Substitutions in a nanobody designed against a Paenibacillus DUF3906 protein

The target is a DUF3906 domain-containing protein from Paenibacillus.

Target sequence: MYLFKMEVDSSEGALTVILAAENEEQAFEEIDQHVERHFLYPPELKEVAIVEKKRITAGTAYVIETRKD

Starting nanobody, numbered sequentially along the chain: EVQLQESGGGLVQAGGSLRLSCAASGSIGIIYRMGWYRQAPGKQREVVAVITKGGTKSYVDSVKGRFTISRDNAKNTVYLQMNSLKPEDTAVYYCNVRFGRTRDNSEWGKGTLVTVSS

Folding the sequences together gives this model.
Amino acid sequence: MYLFKMEVDSSEGALTVILAAENEEQAFEEIDQHVERHFLYPPELKEVAIVEKKRITAGTAYVIETRKD
Amino acid sequence: EVQLQESGGGLVQAGGSLRLSCAASGSIGIIYRMGWYRQAPGKQREVVAVITKGGTKSYVDSVKGRFTISRDNAKNTVYLQMNSLKPEDTAVYYCNVRFGRTRDNSEWGKGTLVTVSS
Repeated sequence: MYLFKMEVDSSEGALTVILAAENEEQAFEEIDQHVERHFLYPPELKEVAIVEKKRITAGTAYVIETRKD
Repeated sequence: EVQLQESGGGLVQAGGSLRLSCAASGSIGIIYRMGWYRQAPGKQREVVAVITKGGTKSYVDSVKGRFTISRDNAKNTVYLQMNSLKPEDTAVYYCNVRFGRTRDNSEWGKGTLVTVSS
């Protein structure tokens, strides 16, 4: 089980999605529904990239700096 | 009754480019997803890039920015443009075409060898 950091180019702008999956293929298959459940009106996903993955153990984390603008 | 034919593999020096093609023929219905996978000797097959019916392109980290997946719906063909090739990209590349929303309704190509020399 891995924690994937995914960058999404969508019609609603750039998204960072953190998604737990067994492998990259599962992450690609599941990301659409997670994004769709976040928005009232599902955005178009143009491009998706895995940019990092970490094996899940106690203390596994990503730090996400929030934008200031 | 769908047949997949990969082409475009070969030997190339590091930094070079190749373009892979996968044409689907036979009793072709709606294609929900097309993708490229690769398997290096002694390793498990891994996903490289996928493109959905809606046009969403997805990439693994190791190829982001170097590879571009595209499709031609009129020809039922998926392409993988591979730029800035590295020796670690050496593998047999397979295409997969999914005809349903689940993995159970898919077909695999026979594979095309890509060898990247340093």

Every structure and outcome described here is computed, not measured.

Variant 1 changes the binder from V to P at position 50, K to R at 57, S to T at 58 and R to K at 98, and ranks far worse than the starting design. Originally, binder V50 and S58 lie against target F28, binder K57 forms backbone hydrogen bonds with target K46 and V48, and binder R98 makes a salt bridge to target E29. The variant cannot be placed reliably on the target. Proline may distort the strand leading into CDR2, but its effect is not isolated.

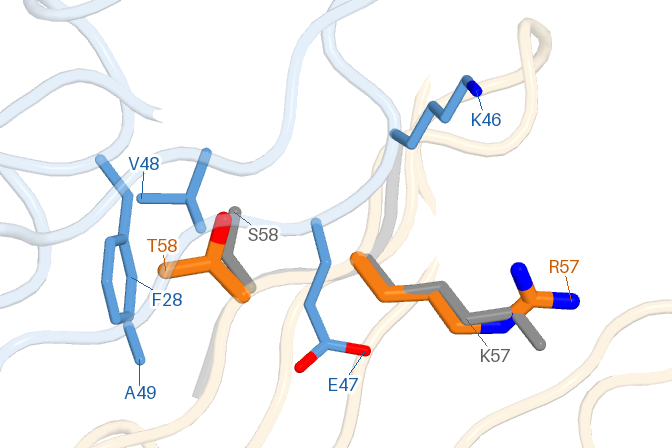
S to T at 58 and K to R at 57, overlaid on the earlier pose, with old side chains gray, new ones orange, and target F28 and K46 to A49 blue. Each close-up shows one of several predicted models, with close polar atoms joined by dashes; the description keeps to bonds found in a majority of the models.

Variant 2, Y to I at position 59, also ranks far worse. This CDR2 tyrosine rests against target E47 while its backbone pairs with target V48 and I50. With isoleucine, no dependable binding mode emerges. Since isoleucine offers the same backbone groups, the aromatic side chain probably helps hold the pairing in place.

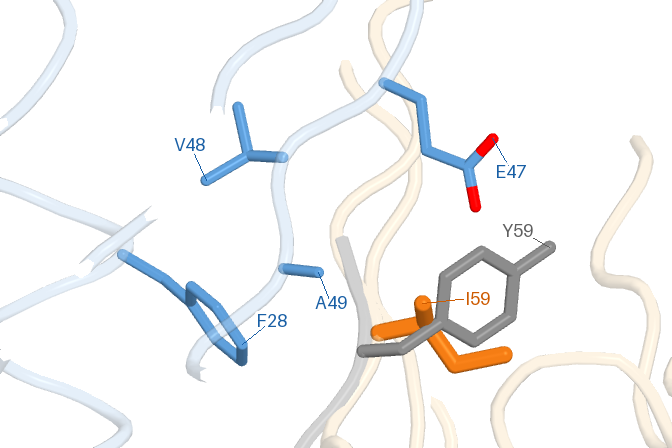
Y to I at 59, beside target F28, E47, V48 and A49.

Variant 3 combines T to M at position 56 with K to V at 57 and ranks far worse. Binder T56 touches target L45 and hydrogen-bonds to its backbone, just ahead of the paired stretch of CDR2. The substitutions remove a hydroxyl and a positive charge near an acidic surface. Either might matter, but the variant's placement is too uncertain to tell.

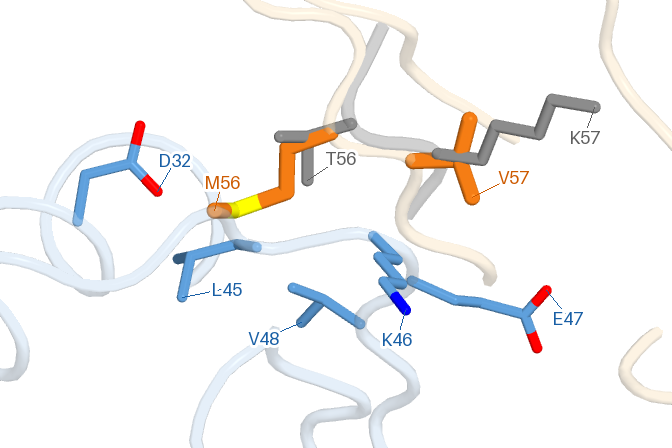
T to M at 56 and K to V at 57, overlaid on the earlier pose near target L45 to V48.

Variant 4 carries G to L at position 55, T to D at 56, R to H at 98 and R to N at 103. It ranks far worse, with no reliable pose. In the starting design, binder G55 grazes target K46, both CDR3 arginines pair with target E29, and binder R103 also reaches target E25. Removing these arginines while adding an aspartate plausibly spoils the charge match with the target's acidic helix.

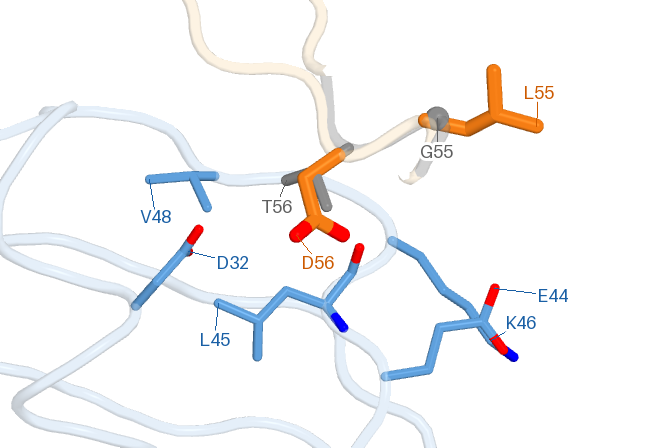
T to D at 56 and G to L at 55, overlaid on the earlier pose near target E44, L45 and K46.

With R to W at position 33, T to Q at 56, K to H at 57 and Y to N at 59, variant 5 ranks far worse. It replaces the CDR1 arginine that contacts target E29, along with much of the CDR2 segment facing the target strand. The new contacts cannot be assigned, although variant 2 suggests that losing the tyrosine could be enough to explain the result.

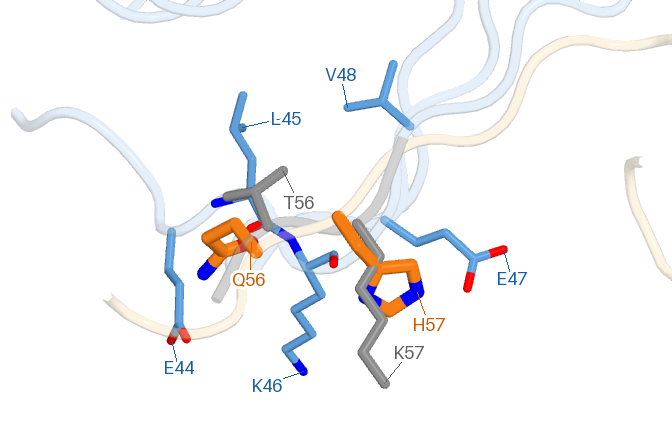
T to Q at 56 and K to H at 57, overlaid on the earlier pose near target E44 to V48.

Variant 6, S to Q at position 106, ranks about the same as the starting design, which remains the running best. Neither polar side chain at this CDR3 position keeps a consistent contact with the target.

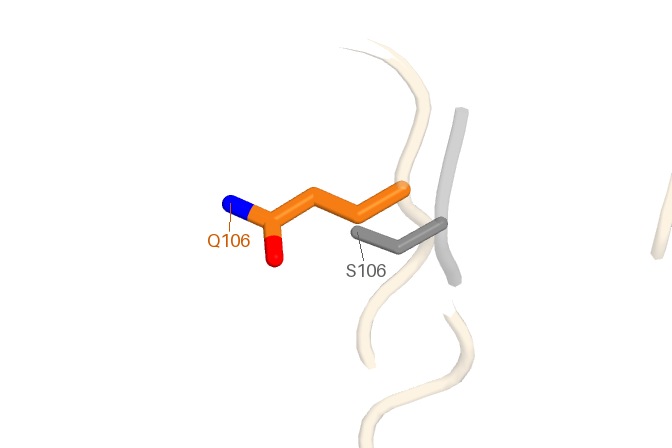
S to Q at 106, with no target residue near enough to draw.

Variant 7 introduces S to K at position 58 and G to T at 100, and ranks better. Like the serine, binder K58 sits against target F28 and V48, but it adds a hydrogen bond to the F28 backbone and a salt bridge with target D32. Lysine suits this junction of helix and strand, since its hydrocarbon stem can cover nonpolar surface while its amine reaches an acid. Position 100 in CDR3 has no lasting contact before or after, so K58 is the likelier contributor, though it is not tested alone. Both substitutions carry forward in the new running best.

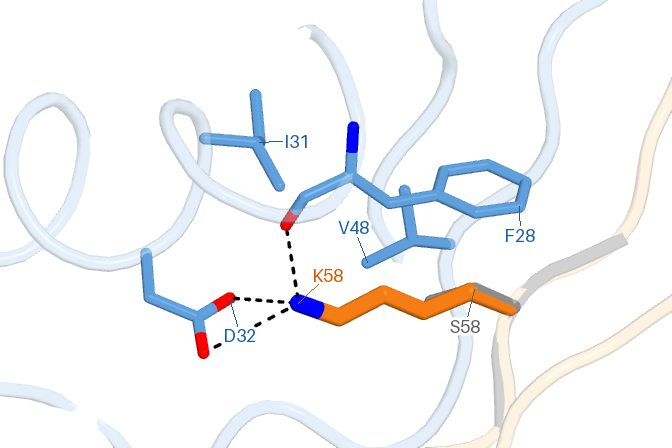
S to K at 58, among target F28, I31, D32 and V48.

Variant 8 makes T to I at position 56, K to G at 57, Y to N at 59 and R to K at 98, and ranks far worse than the running best. Its pose is unresolved. The replaced CDR2 residues line the target from L45 to I50, while binder R98 in the running best bridges to both target E25 and E29. A flexible glycine and the loss of tyrosine may together undermine the strand pairing.

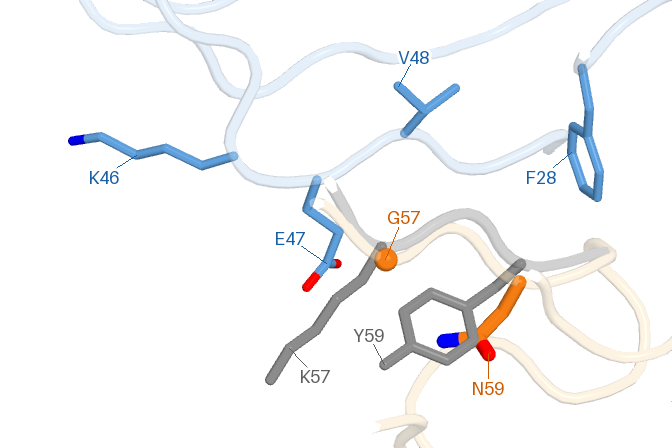
Y to N at 59 and K to G at 57, overlaid on the earlier pose near target F28 and K46 to V48.

Variant 9, comprising I to V at position 28, G to P at 29, K to S at 58 and R to Q at 98, ranks worse. Serine keeps the contact with target F28 and V48 but gives up the lysine's hydrogen bond and salt bridge. Neutral binder Q98 only brushes target E29, and renewed contact between binder R33 and that glutamate apparently does not compensate. The substituted CDR1 positions do not engage the target, which points to the lost charge pairs as the probable cause.

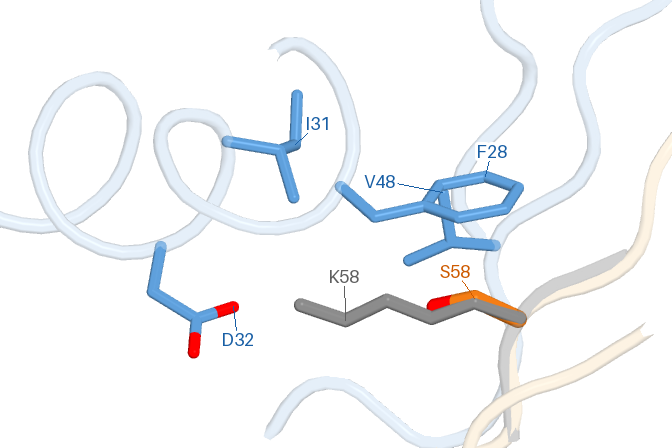
K to S at 58, with target F28, I31, D32 and V48.

Variant 10 has G to P at position 29, T to L at 52, K to S at 58 and N to D at 105, and likewise ranks worse. Binder positions 29 and 105 have no persistent target partner, and position 52 stays in marginal contact with target D32. The clearest loss is again the bonding of binder K58 to target F28 and D32, although the proline is also shared with variant 9 and cannot be excluded.

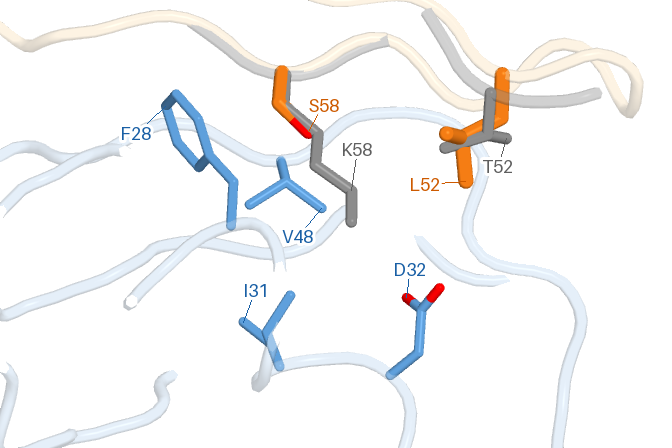
K to S at 58 and T to L at 52, with target F28, I31, D32 and V48.

Variant 11 is T to L at position 52 alone. It ranks better and becomes the running best. Both side chains at this CDR2 position merely skim target D32, and elsewhere binder R103 loses its packing against target E25, so the contacts do not explain the gain. The result does suggest that variant 10 suffers from its other substitutions.

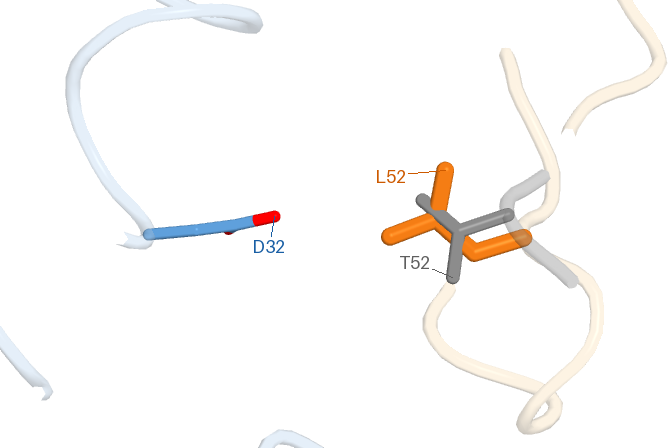
T to L at 52, next to target D32.

Variant 12, K to L at position 53 with T to S at 102, leaves the ranking essentially unchanged and is not retained. These positions, in CDR2 and CDR3 respectively, form no regular contact in either design. A positive charge without a target partner thus appears dispensable here.

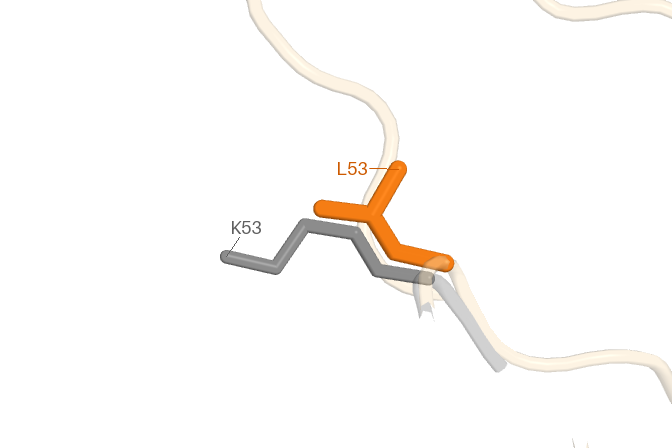
K to L at 53, with no target residue within drawing range.

Variant 13, R to Y at position 98, ranks worse. The arginine's salt bridges with target E25 and E29 give way to a hydrogen bond from tyrosine to E25. Binder R103 gains packing and a salt bridge with target E25, but this seems insufficient. The likely reading is that these glutamates, a helical turn apart, favor a long cationic side chain able to span them.

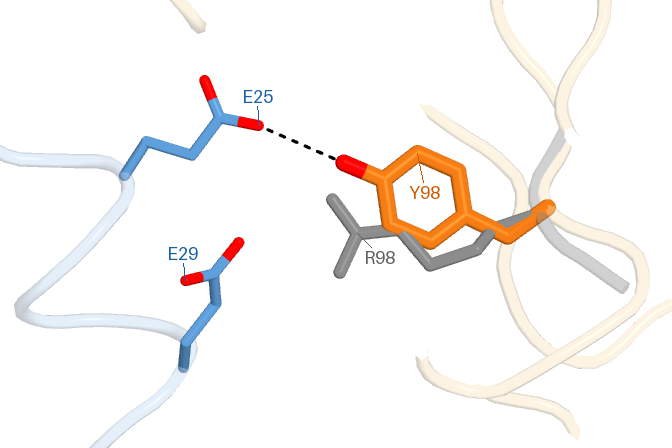
R to Y at 98, facing target E25 and E29.

Variant 14 brings together I to V at position 28, K to R at 57, R to P at 101 and S to Q at 106, and ranks better. Binder R57 preserves the backbone pairing with target K46 and V48 and adds a salt bridge to target E47, perhaps through its longer reach and broader charged group. Target E25 also gains contact with binder V47 and R103, including a salt bridge to the latter. The other substituted positions make no sustained contact, though proline could stiffen CDR3. Credit cannot be assigned to any one substitution, and all four pass into the running best.

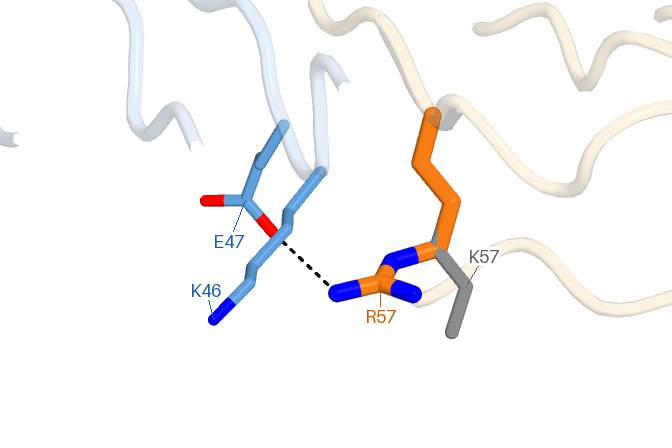
K to R at 57, alongside target K46 and E47.

Variant 15, R to P at position 57, ranks worse. Proline still touches target E47 and pairs with target V48, but the E47 salt bridge and the backbone hydrogen bond to target K46 disappear, as expected for a residue with neither a charge nor an amide hydrogen. Target E25 also loses its contact with binder V47 and its salt bridge with binder R103.

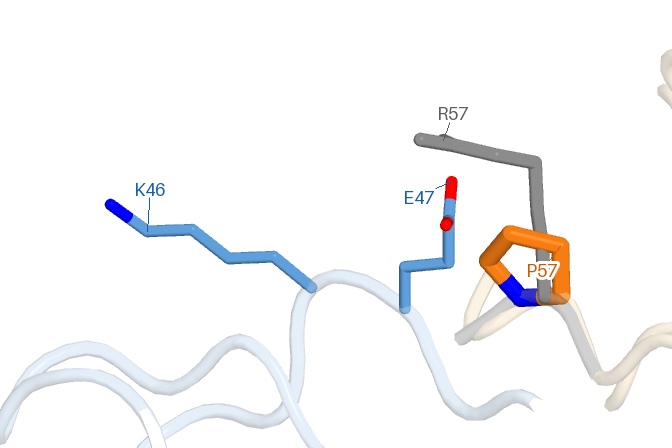
R to P at 57, alongside target K46 and E47.

Variant 16 contains R to K at position 57, K to S at 58, T to S at 102 and N to D at 105, and ranks worse. The CDR2 reversions leave the backbone pairing intact but remove the salt bridges to target E47 and D32 and the hydrogen bond to target F28. Because neither CDR3 position holds a contact, these side-chain bonds are the most plausible explanation.

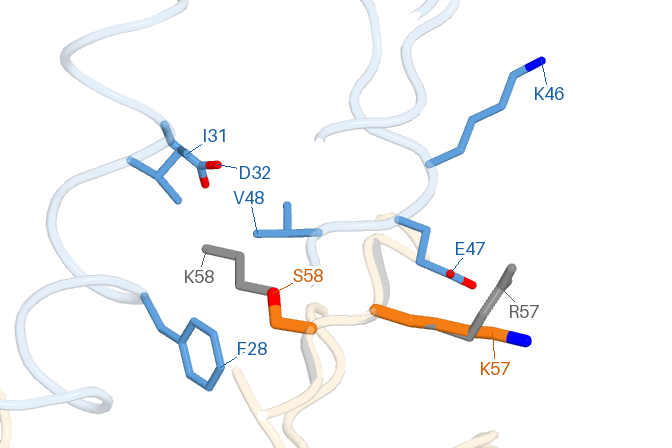
K to S at 58 and R to K at 57, with target F28, D32 and K46 to V48.

Variant 17, T to L at position 56, ranks about level with the running best and is not kept. Leucine forfeits the hydrogen bond to the target L45 backbone but spreads across target L45, K46 and E47. The broader packing may offset the lost bond.

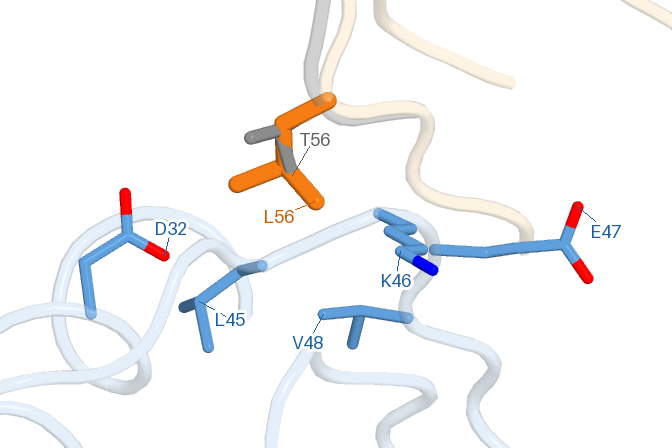
T to L at 56, near target D32 and L45 to V48.

The best design overall is variant 14, which ranks far better than the starting design and has a confidently predicted interface. It carries I to V at position 28, T to L at 52, K to R at 57, S to K at 58, G to T at 100, R to P at 101 and S to Q at 106.

Final sequence: EVQLQESGGGLVQAGGSLRLSCAASGSVGIIYRMGWYRQAPGKQREVVAVILKGGTRKYVDSVKGRFTISRDNAKNTVYLQMNSLKPEDTAVYYCNVRFTPTRDNQEWGKGTLVTVSS

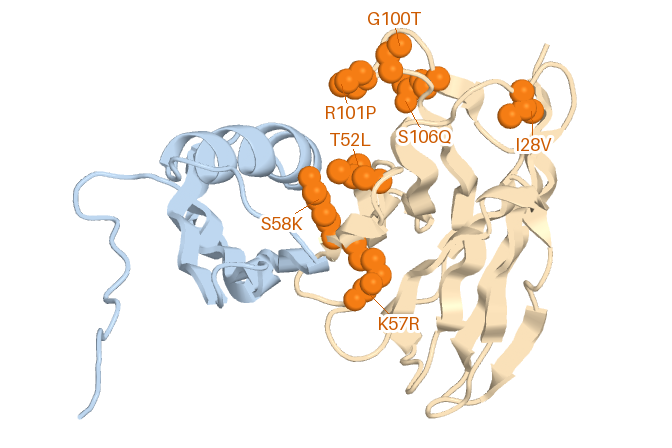
The final complex, with the target pale blue, the binder pale orange and side chains that differ from the start as orange spheres.

The predictions favor a binder whose backbone at positions 57, 59 and 61 pairs with the target strand from K46 to I50, with tyrosine kept at 59. Binder V47, V50 and V60 supply nonpolar cover for target F28, and framework Y37 hydrogen-bonds to target E25, although none of these is varied alone. Around this core, the models favor long, positively charged side chains with specific acidic partners: binder R57 for target E47, K58 for target D32, and R98 and R103 for target E25 and E29. Leucine is preferred to threonine at binder position 52 for unclear reasons, while 56 accepts either. The predictions argue against proline at 57, a short serine at 58, replacing the tyrosine at 59 and a neutral residue at 98.